# Maturing a Nanobody Against a GBBH-like N-Terminal Domain, One Mutation at a Time

The target is a gamma-butyrobetaine hydroxylase-like N-terminal domain-containing protein from Planctomycetota; the sequence here may be one domain of it.

Target sequence: MPTADPTDIFEASPSELGITWKDGHRSVYSLHHLRISCPCATCNDLRGKYGPLVINRDTIRLKGVEPTGRYALQLLWNDGHQTGIYAWEFLREICSCPECAKKGAAKS

The binder is a nanobody, a single antibody domain that grips its target mainly through three loops, CDR1, CDR2 and CDR3. Residues are numbered sequentially along each chain.

Starting binder sequence: QVQLQESGGGLVQPGGSLRLSCAASGSSSSLLRVGWYRQPPGKQREWVATIKLFGTTEYADSVKGRFAISRDNAKNTVYLQMNDLKPEDTAVYYCNAERLGGNSWGQGTQVTVSS

Folding the sequences together gives this model.
């Protein structure tokens, strides 16, 4: 899709996933940030009932990533969680770089 | 663990063509980047070409315009089409696949360009 069209995925560090986008933007996500942001139904339900997810930031790691069609990325976690399908638009939205965090402060 | 197996090497005359294959098996997770490297006789291994997850390619200057890297994600296979081969392309060709937590190497396939 136009503004959230990935061109590459890479390991930015042992605890960070990187994505480059067609518009030249580069996102780096901590694995903890990605895991607590999981959009699957189970995680949404838990957040609704109990508030923010509690995930150990020192131990959470990805086992793998799998593109899902042309619209999303499935993340496979070392805690066994694999139901999260992260739309590219969602990933762009949750980018925490200084530029994106500045724009996102008005919403959340 | 992902396991890589190269094939398609052989003896070819200058100006000829070969197509190398690198087949991945094992892990179900997608490979992030796959590259071809070569080790000429008596020399260190050198980078040849890379293909990224979404199809973007890069080439060493010495092979631009002659070699083409491609991938077929359904078959979990990466190819190197080598055209207009020259004696200096003689080498053992290795594939390398980047995945989270490390890289995997194949065992290599010999390409010999000789009249």
């Amino acid at each position: 899709m136009p503004t959230a069209d990935p061109t590459d995925i890479f390991e930015a560090s042992p605890s960070e996933l990187g994505i480059t986008w067609k518009d030249g933007h580069r996102s780096v996500y901590s694995l903890h940030h990605l895991r607590i942001s999981c959009p699957c139904a189970t995680c949404n339900d838990l957040r609704g009932k109990y508030g923010p997810l509690v995930i150990n930031r020192d131990t959470i790691r990805l086992k793998g990533v799998e593109p899902t069609g042309r619209y999303a990325l499935q993340l496979l976690w070392n805690d066994g969680h694999q139901t999260g399908i992260y739309a590219w638009e969602f990933l762009r939205e949750i980018c925490s770089c200084p530029e994106c965090a500045k724009k996102g402060a008005a919403k959340s | 663990q992902v396991q890589l197996q190269e094939s398609g090497g052989g003896l070819v005359q200058p100006g000829g063509s070969l197509r190398l294959s690198c087949a991945a098996s094992g892990s179900s997770s997608s490979l992030l980047r796959v590259g071809w490297y070569r080790q000429p006789p008596g020399k260190q291994r050198e980078w040849v070409a890379t293909i990224k997850l979404f199809g973007t390619t890069e080439y060493a200057d010495s092979v631009k315009g002659r070699f083409a890297i491609s991938r077929d994600n359904a078959k979990n296979t990466v190819y190197l089409q080598m055209n207009d081969l020259k004696p200096e392309d003689t080498a053992v060709y290795y594939c390398n696949a980047e995945r989270l937590g490390g890289n995997s190497w194949g065992q290599g396939t010999q390409v010999t360009v000789s009249s």

Every structure and every outcome below is computed, not measured: the verdicts are a model's predictions of binding, read from its view of the interface.

## The site before any mutation

The modelled site was built largely from two stretches of the target, P6 to E11 and L62 to P67, with W88 from a helix at one side. It mixed greasy residues (I9, F10, L62, V65, P67, W88) with acidic ones (D8, E11, E66).

In CDR1, the binder's S29 and S30 hydrogen-bonded with target V65 and E66, L32 packed against I9 and F10, and R33 formed a salt bridge with D8. In CDR2, K52 formed a second salt bridge with D8, L53 lay on I9 and P67, and F54 covered P6, T7, D8, I9 and W88. In CDR3, L100 packed against E11, L62 and G64, while the backbone of G101 hydrogen-bonded to E11.

Each mutant below was built on the best design so far and compared with it.

## L53I

The binder bearing L53I, in CDR2, was predicted to outperform the starting design, and it became the best design so far. L53 had packed on target I9 and P67, and I53 kept both contacts. Nearby, the binder's F54 now reached P67 as well. Leucine and isoleucine are equally greasy and differ only in shape, so the gain probably reflects a better fit against the same surface.

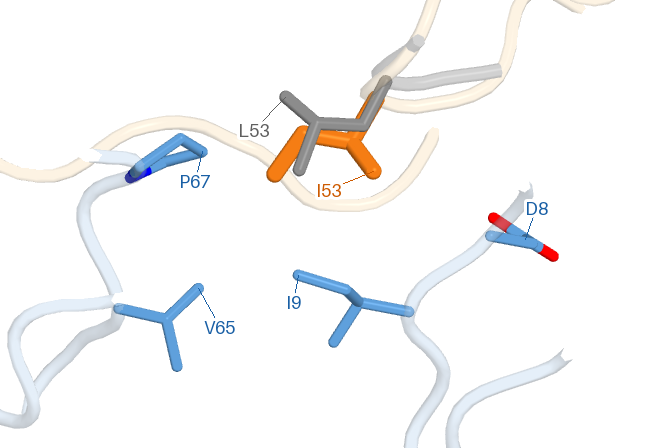
Close-up of L53I, with the old side chain in gray, the new one in orange and target residues D8, I9, V65 and P67 in blue. Only one of the repeated predictions is pictured each time, with dashes for its possible hydrogen bonds; the text counts only contacts that most of the models share.

## L100I

Predicted binding affinity following L100I, in CDR3, turned out far higher, and the mutation was carried forward. L100 had touched target E11, L62 and G64. I100 held all three and added K63 and V65, which may explain the gain: the same amount of greasy side chain was in touch with more of the target. Two side effects came with it. The binder's E98 now sat close to E11, an unhelpful pairing of like charges, and L32 lost its contact with F10.

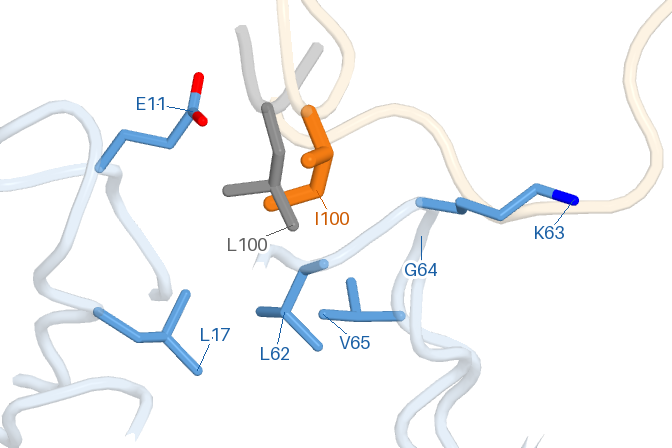
Close-up of L100I in CDR3, with target residues E11, L17, L62, K63, G64 and V65.

## G101N

G101N, next door in CDR3, was predicted to be strongly unfavorable for binding, so the best design so far stayed in place. G101 had offered E11 a hydrogen bond from its backbone. N101 made no steady contact with the target, and the whole binder settled in a different pose. Glycine has no side chain, so a plausible reading is that this spot had no room for one. Because the pose moved, the contacts cannot settle the matter.

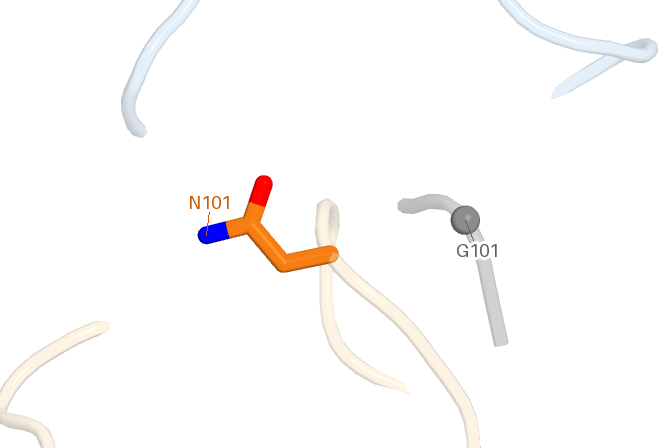
Close-up of G101N, with the old binder laid onto the new pose and no target residue close enough to be drawn.

## S29G/I100L

The predicted consequence of S29G/I100L, a pair spanning CDR1 and CDR3, was weakened binding, and neither mutation was kept. S29, which in the best design so far packed on target G64, became a glycine that only grazed V65, E66 and L76. L100 fell back to E11, L62 and G64, giving up K63 and V65. L32 regained F10, and the like-charge clash between E98 and E11 disappeared, yet neither change made up the loss. L100I had helped on its own, so undoing it probably cost something here; the share due to S29G is unknown.

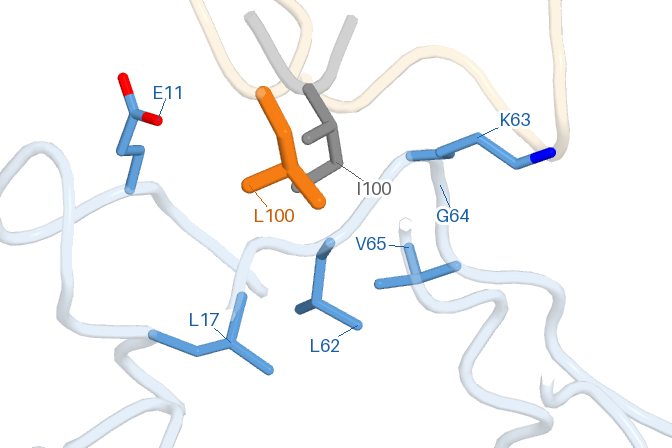
Close-up of I100L, from the S29G/I100L mutant, with target residues E11, L17, L62, K63, G64 and V65.

## I53L

The binder bearing I53L, which put the original CDR2 leucine back, was predicted to underperform the best design so far by a wide margin, and I53 was retained. I53 had rested on target I9 and P67. L53 instead touched I9, F10 and V65, in a pose that had shifted as a whole. The drop was larger than the earlier gain from L53I, and the contacts do not explain why. It may be that isoleucine mattered more once I100 was in place.

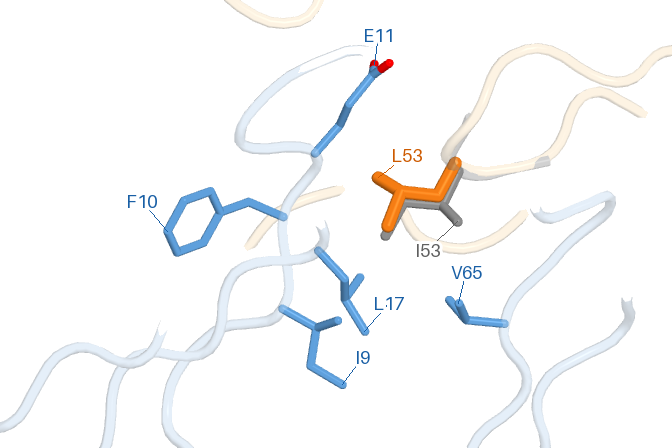
Close-up of I53L, with the old binder laid onto the new pose and target residues I9, F10, E11, L17 and V65.

## S29R/I100Y

Predicted binding affinity following S29R/I100Y turned out far lower, and both mutations were dropped. The new side chains were not idle. R29 hydrogen-bonded to the backbone of target K63 and packed on K63 and L76, while Y100 packed on E11, L17, L31 and L62 and hydrogen-bonded to the backbone of E16. In exchange, position 100 lost K63, G64 and V65, and S30 lost its backbone pairing with V65. R29 also placed a positive charge beside the positive K63, which may have hurt, but the two mutations cannot be separated. The lesson is that more contacts do not guarantee a better prediction.

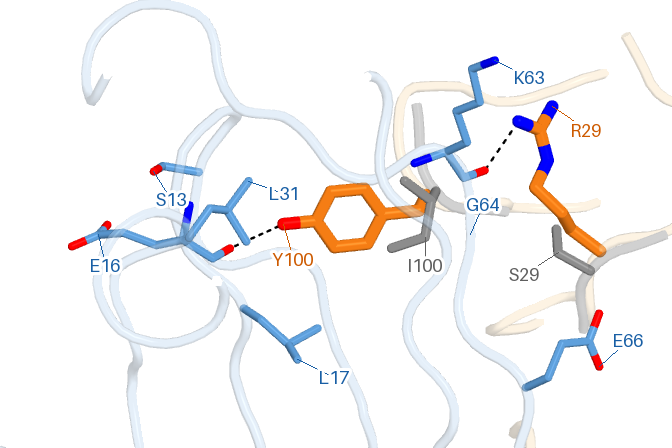
Close-up of I100Y and S29R, with target residues S13, E16, L17, L31, K63, G64 and E66.

## K52G

K52G, in CDR2, was predicted to be unfavorable for binding, and K52 stayed. K52 had packed on target D8 and formed a salt bridge with it; G52 barely met D8. Losing a charged partner for an acidic residue is the likeliest reason for the decline. Elsewhere the effects were mixed: L32 picked up F10 and E98 no longer crowded E11, but I100 lost its packing on E11.

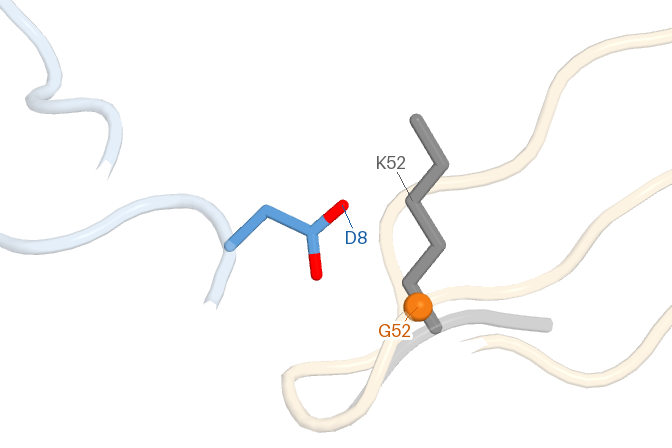
Close-up of K52G in CDR2, with target residue D8.

## L32V

The predicted consequence of L32V, in CDR1, was severely weakened binding, and L32 was kept. V32 still packed on target I9, just as L32 had. The disturbance showed up in CDR3, where I100 let go of K63 and G64 and turned to L17. Valine is smaller than leucine, so it probably filled this spot less well and left its neighbors less supported.

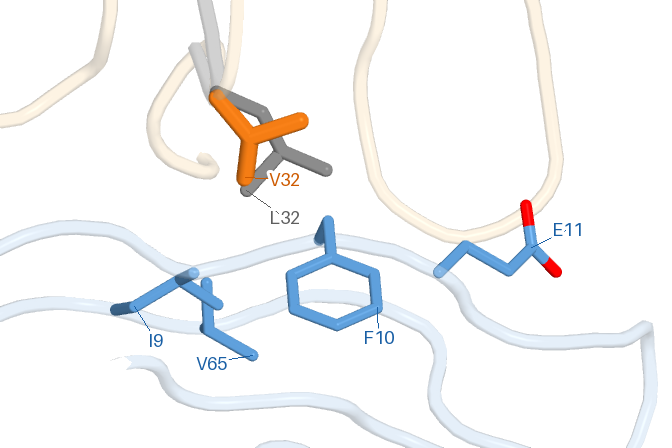
Close-up of L32V in CDR1, with target residues I9, F10, E11 and V65.

## L32R

The binder bearing L32R was predicted to underperform the best design so far by a wide margin, so L32 remained. L32 had packed on target I9. For R32 the model could not settle on a trustworthy placement, so there are no new contacts to interpret. A charged side chain is a poor match for greasy I9, which fits the result.

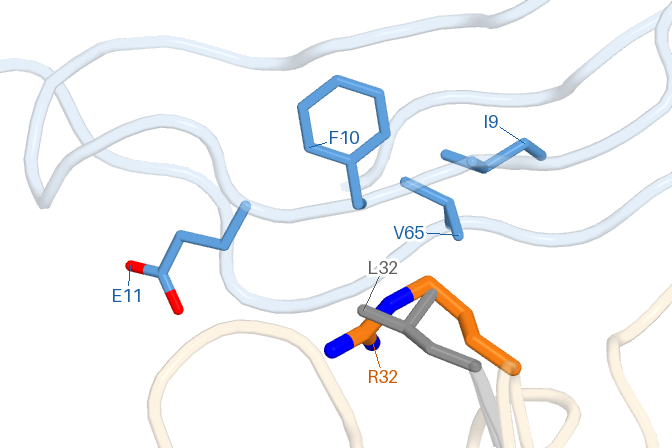
Close-up of L32R, with target residues I9, F10, E11 and V65.

## S29I

Predicted binding affinity following S29I, in CDR1, turned out far lower, and S29 was kept. S29 had packed on target G64. With I29 the model again gave no dependable arrangement of the complex, so the contacts cannot explain the loss. A greasy side chain was evidently not enough by itself to improve this position.

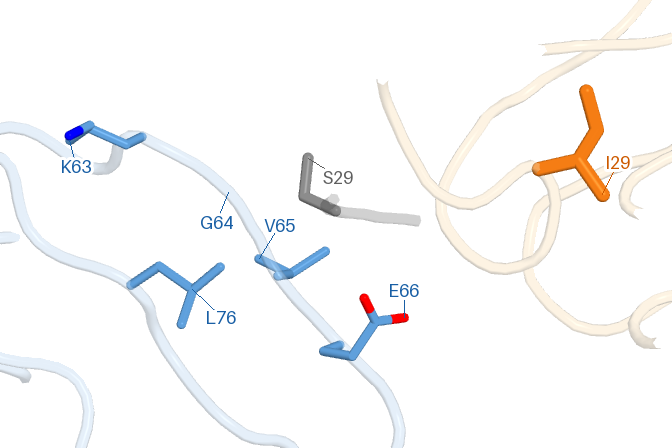
Close-up of S29I, with the mutant laid onto the earlier design's pose and target residues K63, G64, V65, E66 and L76.

## R33I/G101D

R33I/G101D was predicted to be strongly unfavorable for binding, and neither mutation went forward. R33 had held a salt bridge with target D8; I33 packed on E66 instead. D101 made no steady contact, where G101 had given E11 a backbone hydrogen bond. The binder also adopted a different pose. Losing the charge pairing at D8 and adding a side chain at 101 could each have contributed, and this mutant does not separate them.

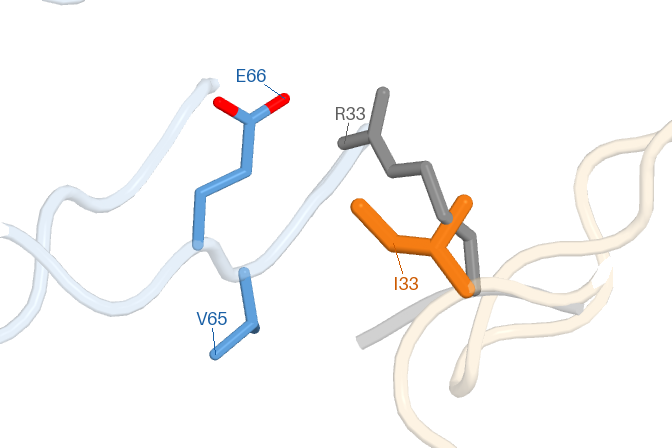
Close-up of R33I, from the R33I/G101D mutant, with the old binder laid onto the new pose and target residues V65 and E66.

## S29E/F54S

The predicted consequence of S29E/F54S was severely weakened binding, and the best design so far was unchanged. F54 had covered target P6, T7, D8, I9, P67 and W88. S54 kept only T7, packing on it and hydrogen-bonding to its backbone. E29 merely skimmed K63 and E66, and L32 lost I9. Swapping a large aromatic ring for a small polar side chain probably did much of the damage, though E29 was never tested alone.

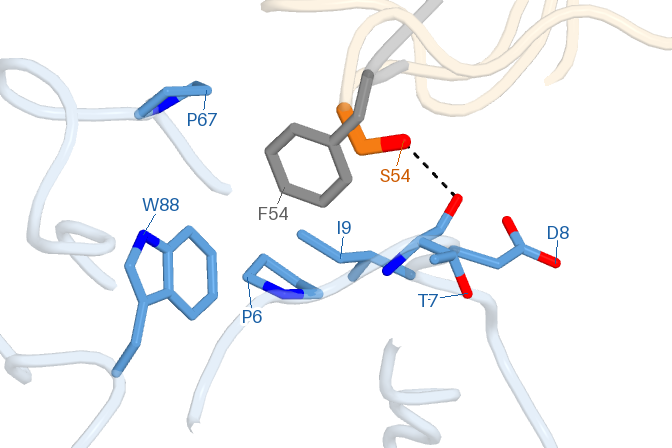
Close-up of F54S, from the S29E/F54S mutant, with target residues P6, T7, D8, I9, P67 and W88.

## L32G

The binder bearing L32G was predicted to underperform the best design so far by a wide margin, and L32 stayed once more. Glycine removed the side chain that had packed on target I9, and the model offered no reliable pose in its place. The loss of greasy bulk is a reasonable suspect.

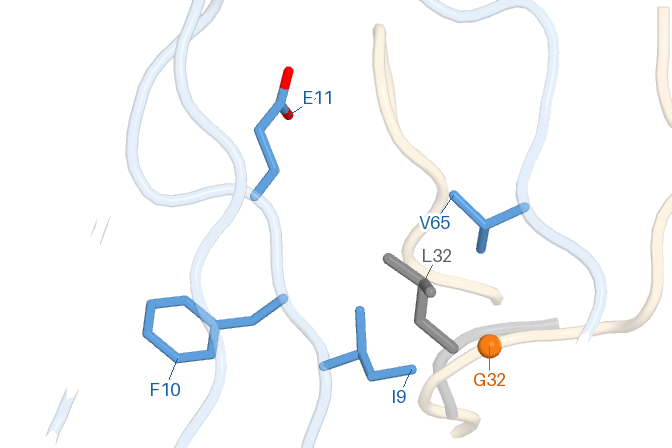
Close-up of L32G, with target residues I9, F10, E11 and V65.

## I53P

Predicted binding affinity following I53P, in CDR2, turned out far lower, and I53 was kept. I53 had packed on target I9 and P67, whereas P53 touched only D8. The neighbors suffered too: K52 lost its salt bridge with D8, and F54 lost P67. Proline restricts the backbone, so it may have disturbed the loop as well as removing the isoleucine.

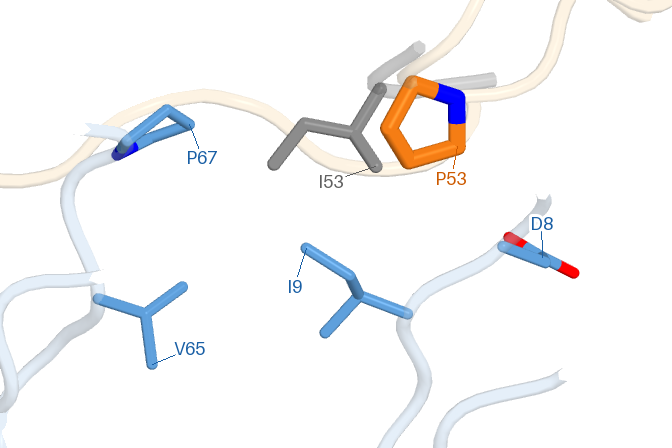
Close-up of I53P in CDR2, with target residues D8, I9, V65 and P67.

## R33E

R33E, in CDR1, was predicted to be unfavorable for binding, and R33 was retained. R33 had paired with target D8 through a salt bridge. E33 made no steady contact, and the binder took up another pose. An acidic side chain would repel D8 where arginine attracts it, which probably explains why the original arrangement was abandoned.

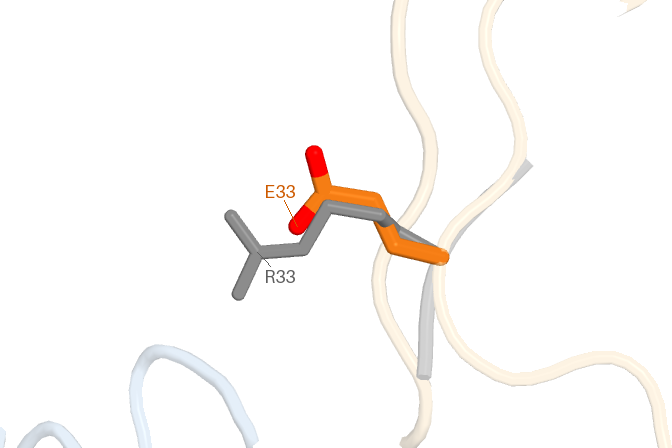
Close-up of R33E, with the old binder laid onto the new pose and no target residue close enough to be drawn.

## K52N/E98R

The predicted consequence of K52N/E98R, a pair in CDR2 and CDR3, was strengthened binding, and both mutations were carried forward. K52 had packed on target D8 and bridged to it by charge. N52 gave up the charge but still packed on D8, hydrogen-bonded to it, and added a hydrogen bond to the backbone of T7. E98 had sat near E11 with a matching negative charge; R98 removed that clash, though it made no steady contact of its own. F54 lost P67. Either mutation could account for the gain.

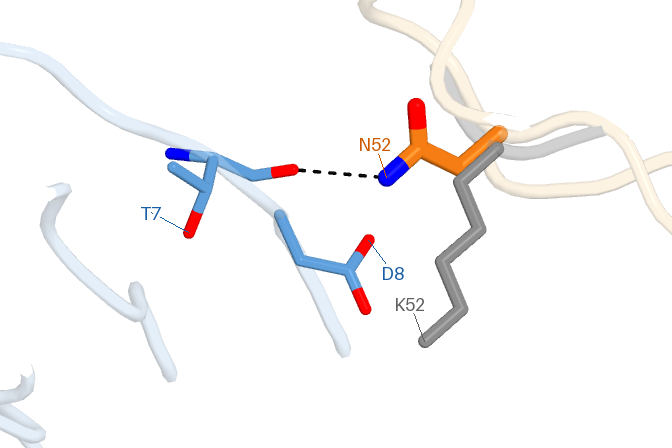
Close-up of K52N, from the K52N/E98R mutant, with target residues T7 and D8.

## S29Y/T56I

The binder bearing S29Y/T56I was predicted to outperform the best design so far, and it took over that place. In CDR1, S29 had packed on target G64 and E66; Y29 packed on K63, G64 and L76. In CDR2, T56 had barely reached T7, while I56 packed on it. S30 lost its backbone pairing with V65, evidently a tolerable price. The broader packing of both side chains may explain the improvement, but how much each contributed is unknown.

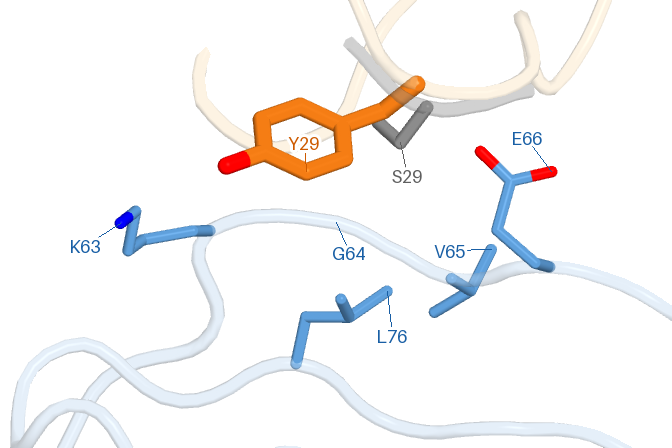
Close-up of S29Y, from the S29Y/T56I mutant, with target residues K63, G64, V65, E66 and L76.

## The best design overall

The S29Y/T56I mutant was the overall best, and was predicted to bind far better than the starting design. It combined S29Y, K52N, L53I, T56I, E98R and L100I.

Final binder sequence: QVQLQESGGGLVQPGGSLRLSCAASGSSYSLLRVGWYRQPPGKQREWVATINIFGITEYADSVKGRFAISRDNAKNTVYLQMNDLKPEDTAVYYCNARRIGGNSWGQGTQVTVSS

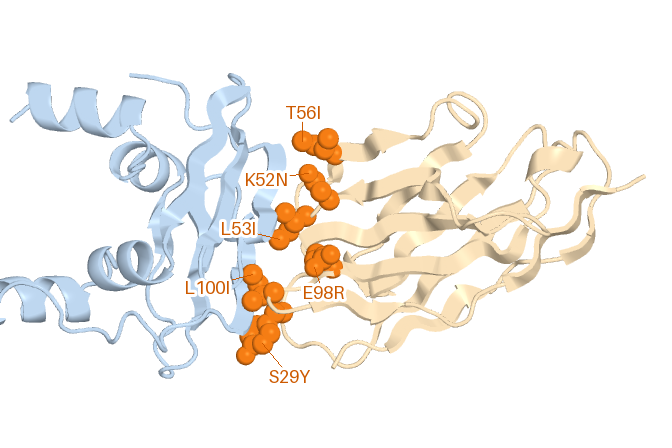
The whole final complex, with the target in pale blue, the binder in pale orange and the side chains that differ from the start as orange spheres.

## What this target wants from a binder

The predictions favored a greasy core with polar partners around it. Position 100 needed isoleucine, which spread across E11, L62, K63, G64 and V65; leucine covered less, and tyrosine failed in company with S29R. Position 53 also favored isoleucine, against I9 and P67, over leucine or proline. Position 32 wanted leucine facing I9: valine, arginine and glycine all fell far short. At 54, a large aromatic was favored across P6, T7, D8, I9 and W88, although its only replacement, serine, was tested alongside S29E.

Acidic D8 called for a suitable partner. R33 was best left alone, since glutamate weakened predicted binding and isoleucine failed in a pair. At 52, lysine or asparagine could engage D8, while glycine could not. Near E11, a negative charge at 98 looked unwise, though E98R was tested only with K52N. Position 101 favored glycine: asparagine failed alone, and aspartate failed together with R33I.

Position 29 was the hardest to read. Tyrosine was part of a winning pair, isoleucine failed alone, and glycine, arginine and glutamate appeared only in losing pairs. A sensible approach is to favor tyrosine there, with T56I beside it, and to hold that advice more loosely than the rest.